Mutations in a minibinder against a DUF305 domain-containing protein

The target, a DUF305 domain-containing protein: MTRTSFALAALLAIGLSAGAAQAQQHHGHGSPAASTSSDSAATKAYREANTKMHKNMDLAFTGDADADFVRGMIPHHQGAIDMAKVVLAHGKDPEIRKLAEGVIREQEKEIAMMQDWLKKNGK

The starting binder, 64 residues long: HDDDRFFGYMFLYMKAYIKYKKNGGAPKYREEMDAYLQKMEEIAKNDPSGELKFFIFFLASTFS

Here is the predicted structure of the unmutated complex.
Amino acid sequence: MTRTSFALAALLAIGLSAGAAQAQQHHGHGSPAASTSSDSAATKAYREANTKMHKNMDLAFTGDADADFVRGMIPHHQGAIDMAKVVLAHGKDPEIRKLAEGVIREQEKEIAMMQDWLKKNGK
Amino acid sequence: HDDDRFFGYMFLYMKAYIKYKKNGGAPKYREEMDAYLQKMEEIAKNDPSGELKFFIFFLASTFS
């Protein structure tokens, strides 16, 4: 897994928050049961983790591009850890489970680096 | 229904990502990843909450 620099991820987080809020229902299926008992427990857990991540990334911009990037990327990385935990709780594929374990390890290290940056820079 | 399909394609995307990394970034596995992501985008267009579009961005930013 290749890690992006801190600067690249901040723009993505900002753009996604603004863009994702505009999606509307457009399908003509006519089914009222968009979320049904047929959804697996894993699917519901992924959906919940995604909603939490999106909420936590909805940050007020301060005008400091560096700090805004770091503050947005911490919840992004926590969301990746949360998704990986869903894999470990519900997934059975050994390769995907191994990927999830690596995601947790790598993302925890990067969160620590980002938290340290905020502390060192008075943010 | 649509959520199960979406996260089913996410699973296939992740399998393709593993193949991509194991094979030195061979373009056919990137193409496979992109095809599954497109399927996810098609489903996300019809998600009234917008959260599935956000999830696609998360995948692309995490597994590039």

The site is mostly helical. Binder helix 1 lies against target T43, Y46, I96 and L99, near the acidic D93 and E95. Binder helix 3 covers target N50, M53, H54, H76 and M83, and acidic binder side chains pair with target R47. All structures and binding outcomes here come from computational prediction, not measurement. Mutations are always in the binder, and each variant is compared with the baseline, the best design so far.

1. What does F7N+M14L+F55M do? It lowers predicted affinity. In the baseline, binder F7 rests on target T43 and Y46, M14 on target L99, and F55 on target N50 and M83. The variant has no reliable pose. Losing the aromatic rings may cost packing, but the mutations cannot be judged separately.

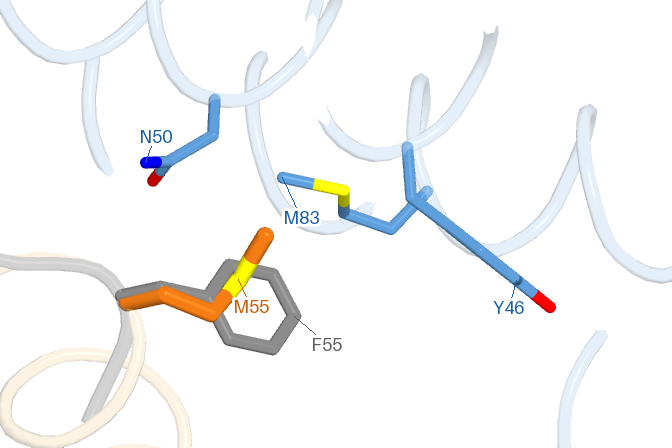
F55M near target Y46, N50 and M83, overlaid on the baseline pose, with the old side chain gray, the new one orange and target residues blue. Only one of the repeated predictions is pictured each time, with dashes for its possible hydrogen bonds; some don't hold up in repeat predictions, and the text doesn't count them.

2. How does E51I fare? It is expected to hurt badly. Binder E51 lies against target H54 and hydrogen-bonds to it, while also making a backbone hydrogen bond with target N50. Isoleucine has no polar group on its side chain, which may be why this variant cannot be placed with confidence.

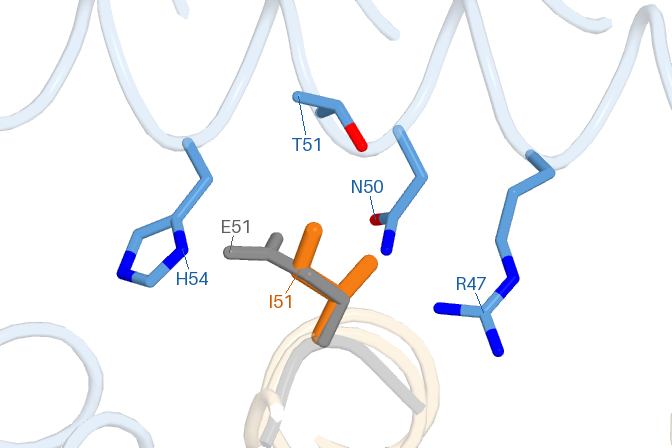
E51I on the baseline pose, beside target R47, N50, T51 and H54.

3. Does F7Y+F58Q help or hurt? Predicted affinity is lower, and the pose is uncertain. Binder F58 fills a largely nonpolar patch formed by target M53, G79, A80 and M83. Polar glutamine is probably a poor match there, although the new hydroxyl at binder position 7 may contribute.

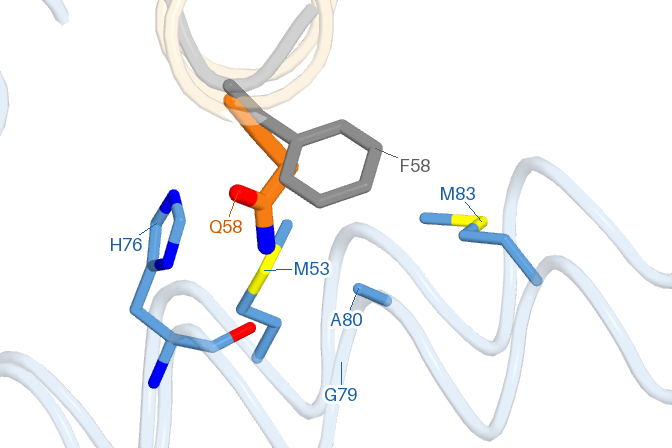
F58Q on the baseline pose, among target M53, G79, A80 and M83.

4. What follows from P48L+E51Y+S64T? Predicted affinity falls sharply, and no dependable pose emerges. Binder P48 and S64 sit in loops without steady target contacts. Suspicion therefore falls on replacing E51 with a bulky, neutral ring, though removing proline could also alter the loop.

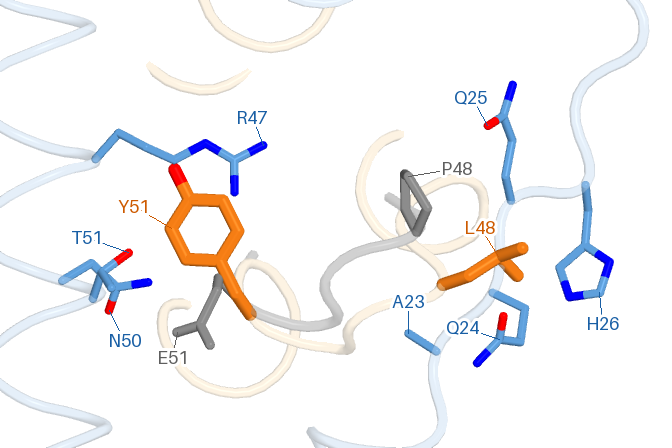
E51Y and P48L on the baseline pose, with target residues including R47, N50 and T51.

5. What is the effect of D4E? Predicted affinity is about the same, so the baseline stays. The longer acid in helix 1 keeps hydrogen bonds to target T43 and the S40 backbone and adds another to S40, but remains near the like-charged target D39. The pose shifts and binder S49 loses its hydrogen bond to target R47, perhaps offsetting the gain.

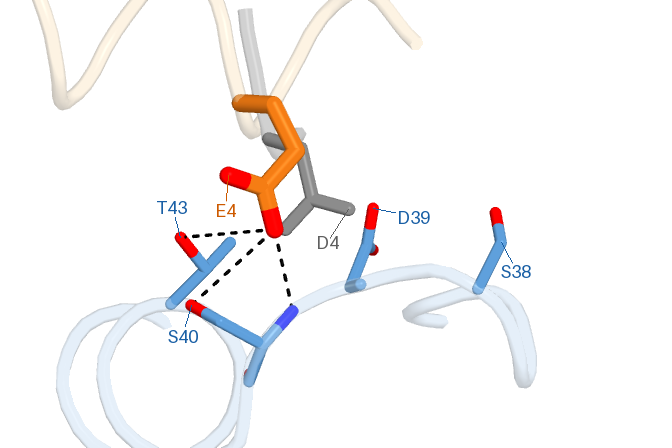
D4E beside target S38, D39, S40 and T43.

6. How does F7Y+F57V compare with the baseline? The pair is expected to hurt, and its placement is unclear. Tyrosine adds a hydroxyl to the ring that met target T43 and Y46, while valine shortens the helix 3 side chain that reached target L16. Either could disturb packing.

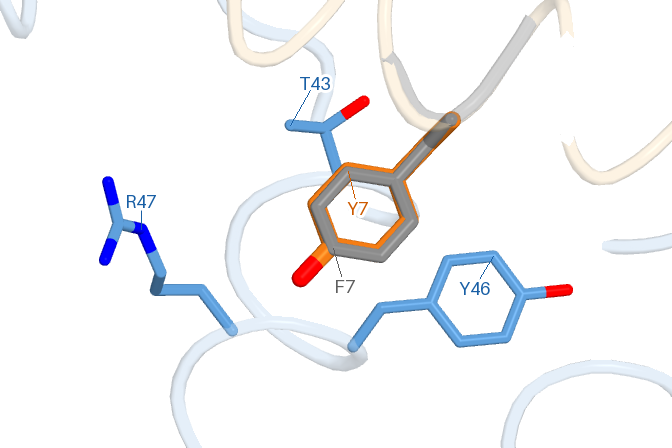
F7Y on the baseline pose, near target T43, Y46 and R47.

7. What happens with F7L+F54Y+F57W? Predicted affinity drops. Binder position 7 loses its ring, position 57 grows, and F54, which lay on target M53, H54 and M57, gains a hydroxyl. Without a trustworthy pose, the cause remains open.

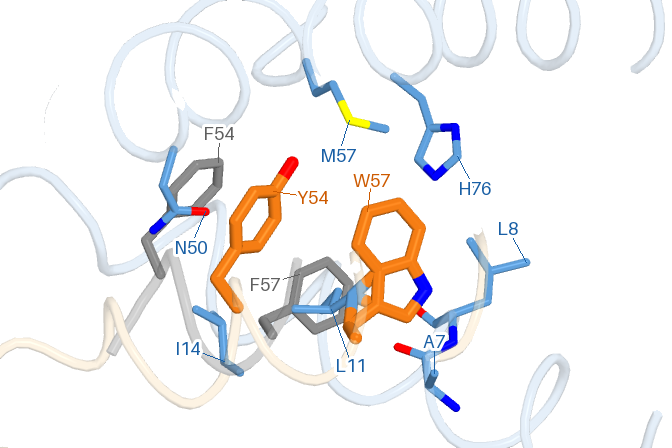
F54Y and F57W with target residues including N50, M57 and H76.

8. Where does D3Y+E51M leave predicted affinity? Much lower, with no settled pose. Binder D3 in helix 1 formed a salt bridge with target R47, and binder E51 hydrogen-bonded to target H54. Methionine approximates glutamate's length but lacks its charge, suggesting that this region favors acids.

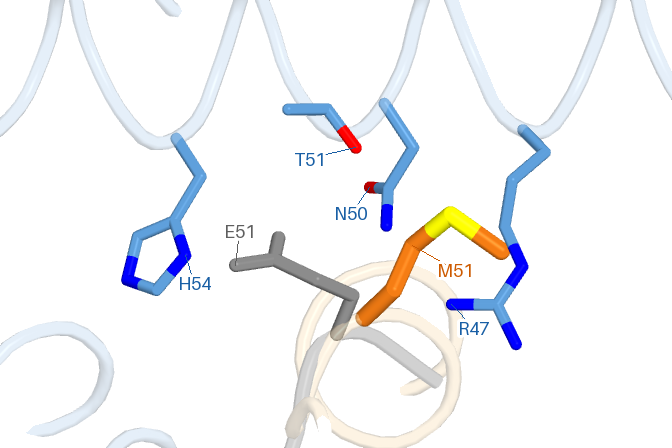
E51M on the baseline pose, near target R47, N50, T51 and H54.

9. What does M14L do alone? It is expected to help, and it joins the baseline. Both side chains reach from helix 1 to target L99, so the contacts do not explain the gain, though branched leucine may fit the shifted pose better. The loss in variant 1 now seems more likely to involve F7N or F55M.

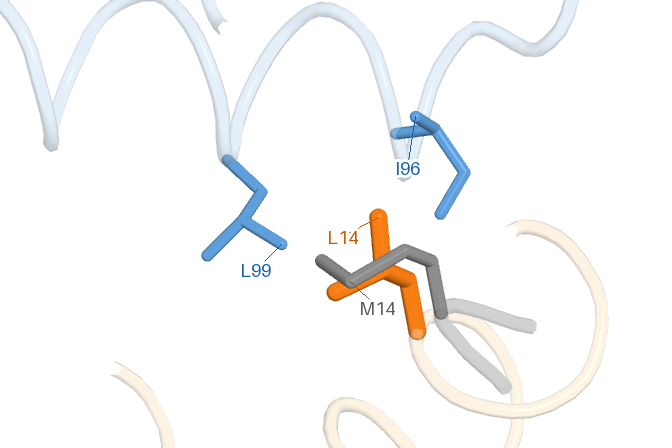
M14L beside target I96 and L99.

10. How does D4V+S49Q+E51L turn out? Predicted affinity is far lower, and the binder has no convincing placement. Binder S49 only grazed target R47, but D4 hydrogen-bonded to target S40 and T43, and E51 to target H54. Valine and leucine side chains cannot make those bonds, a likely source of the loss.

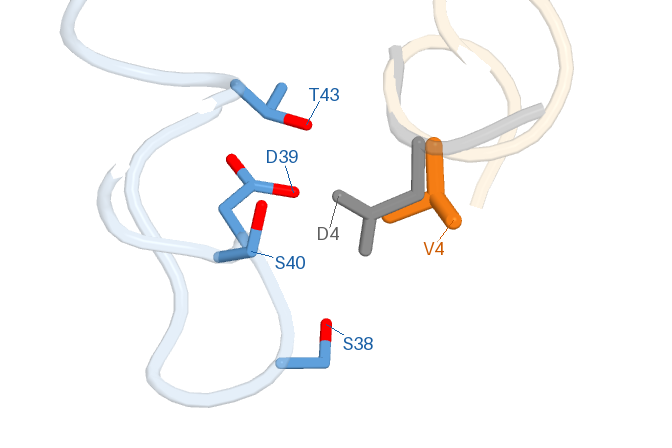
D4V on the baseline pose, near target D39, S40 and T43.

11. What comes of I18L+E31R+F57W? Predicted affinity rises, and all three mutations carry forward. Binder L18 keeps target E95 and L99 but leaves I96, while R31 in binder helix 2 has no steady target contact. Binder W57 trades target L16 for L12, M57 and H76, and the shifted pose brings binder Y9 onto target P32. Tryptophan's broader ring may contribute, but its effect is not isolated, and it was also present in variant 7.

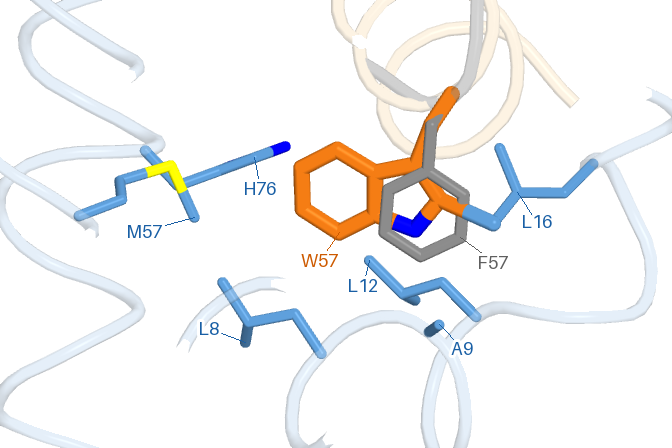
F57W near target L12, L16, M57 and H76, with the old binder overlaid on the new pose.

12. Does H1S+F11T help or hurt? It is expected to help and becomes the baseline. Binder position 1 has no steady target contact either way. In helix 1, F11 lay against target D93 and I96, whereas T11 only brushes I96. As the pose shifts, binder D3 loses its packing against target R47, and binder K15 its salt bridge to target E95. These lost contacts leave the improvement unexplained.

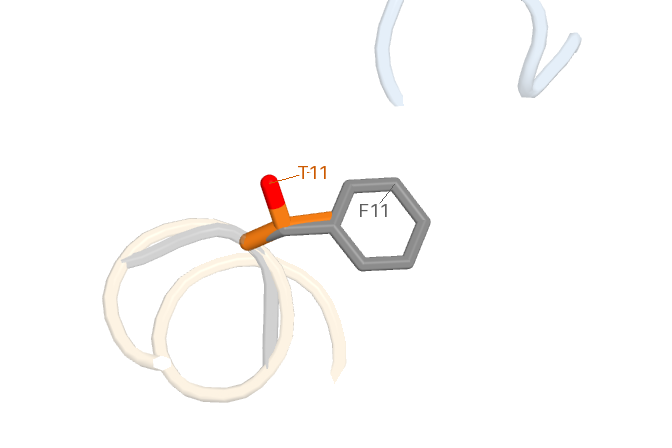
F11T with the old binder overlaid on the new pose and no target residue close enough to draw.

13. What does F55Y change? Predicted affinity falls steeply. The helix 3 ring still meets target N50 and M83 and adds Y46, while binder E51 gains a hydrogen bond to target N50 as the pose moves. The contacts alone do not account for the loss. One possibility is that the hydroxyl is buried without a partner to replace water.

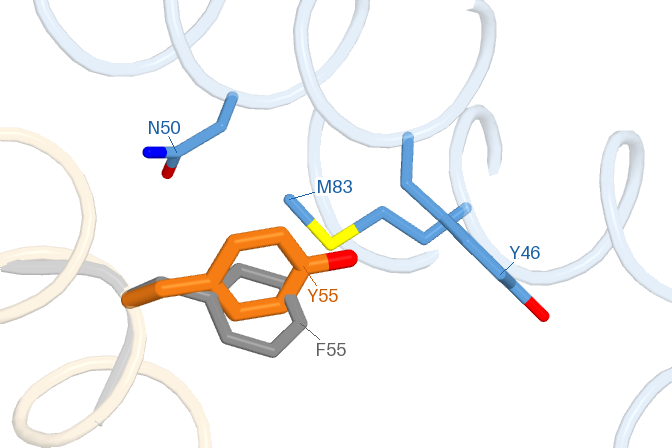
F55Y near target Y46, N50 and M83, with the old binder overlaid on the new pose.

14. How does D47W+L52W fare? It is expected to hurt greatly. Binder loop residue D47 gives up its salt bridge to target R47 for a glancing contact with target S35, while W52, like L52, leans on target R47. In the shifted pose, binder L14 reaches target I96, and K15 regains its bridge to target E95 but stops packing against target D93. The lost charge pair at R47 and the added bulk are both plausible causes.

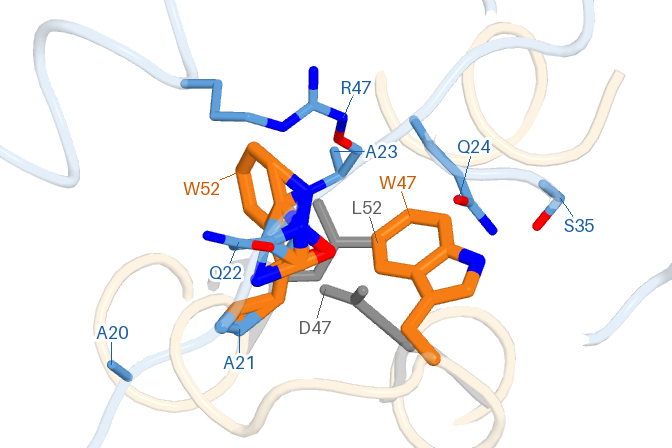
L52W and D47W with target residues including S35 and R47, the old binder overlaid on the new pose.

15. What results from F7L+F54Y+F58I? Predicted affinity is much lower, with the pose left in doubt. Binder F7 covered target T43 and Y46, F54 covered target M53 and H54, and F58 occupied the patch around target G79 and A80. Leucine and isoleucine may cover these surfaces less well than flat rings, and the new hydroxyl could add a penalty.

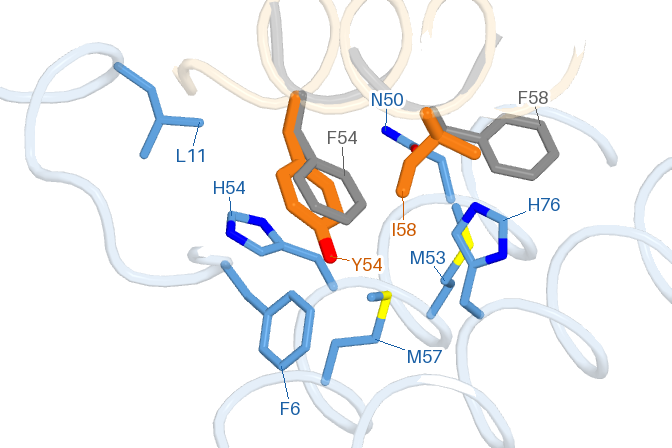
F58I and F54Y on the baseline pose, with target residues including M53, H54, M57 and H76.

16. What about D3L+L52F+F55A? This set is expected to hurt severely and yields no reliable pose. Binder position 3 loses the charge that paired with target R47, position 52 grows beside that arginine, and alanine removes the ring that met target N50 and M83. Any of these could contribute.

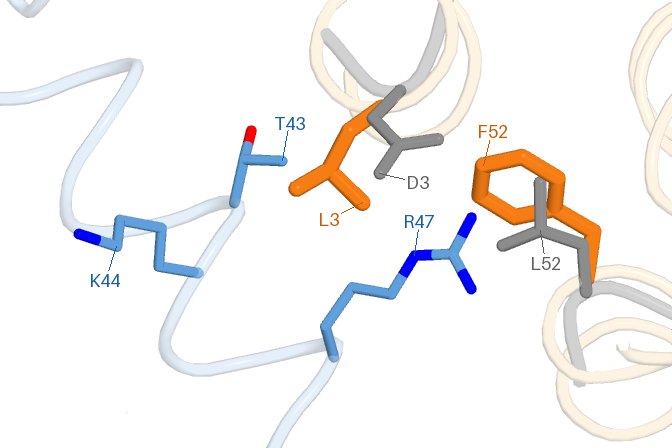
D3L and L52F on the baseline pose, near target T43, K44 and R47.

17. How does Y17F+E51H compare? Predicted affinity is far lower. Binder position 17 only skims target L99 with either ring. In this baseline, binder E51 forms a salt bridge with target R47 and a hydrogen bond with target T51. Histidine loses both, although it keeps the backbone bond to target N50 and rests on T51 and H54. The missing carboxylate is the likelier cause.

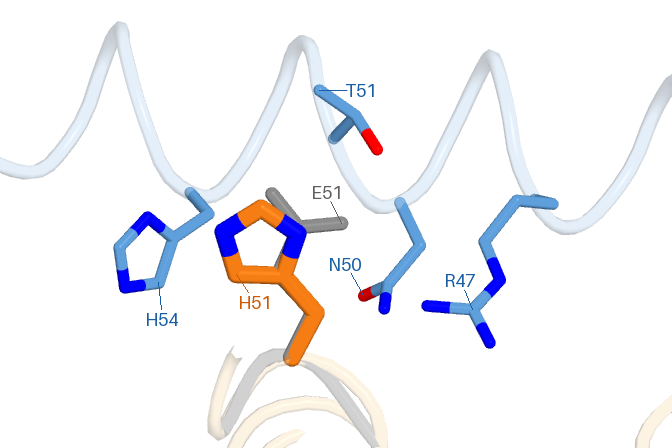
E51H near target R47, N50, T51 and H54, with the old binder overlaid on the new pose.

The best design is variant 12, which carries H1S+F11T+M14L+I18L+E31R+F57W and has a confidently modelled interface and far higher predicted affinity than the start: SDDDRFFGYMTLYLKAYLKYKKNGGAPKYRREMDAYLQKMEEIAKNDPSGELKFFIWFLASTFS

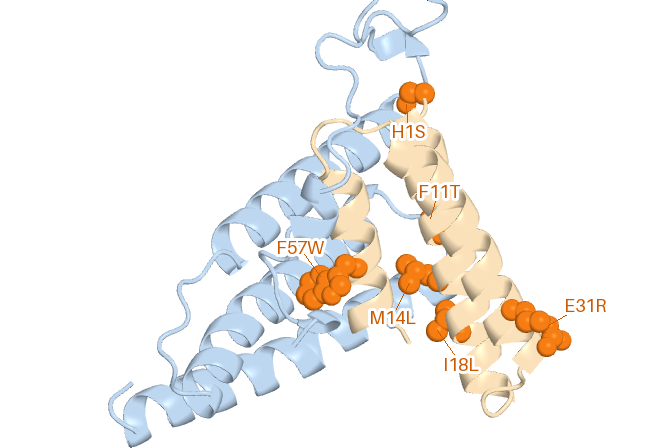
The final complex, with the target pale blue, the binder pale orange and side chains that differ from the start as orange spheres.

The predictions favor a nonpolar core edged by complementary charges. Binder F7 covers target T43 and Y46, while binder F54, F55 and F58 cover the surface around target M53 and M83. Leucine is preferred to methionine at binder position 14. Binder L18 near target L99, W57 against target M57 and H76, and the small T11 also suit the design, though each arrives alongside other mutations.

Around that core, the favored design keeps the acidic D3, D47 and especially E51 facing target R47, and K15 and K22 facing target D93 and E95. Binder D4 hydrogen-bonds to target T43, as S61 and T62 do to target H76. The clearest changes to avoid are removing the acid at binder position 51 and adding a hydroxyl to F55. Replacing binder F7, F54 or F58, or enlarging L52, also accompanies lower predicted affinity, though that evidence comes only from combined mutations.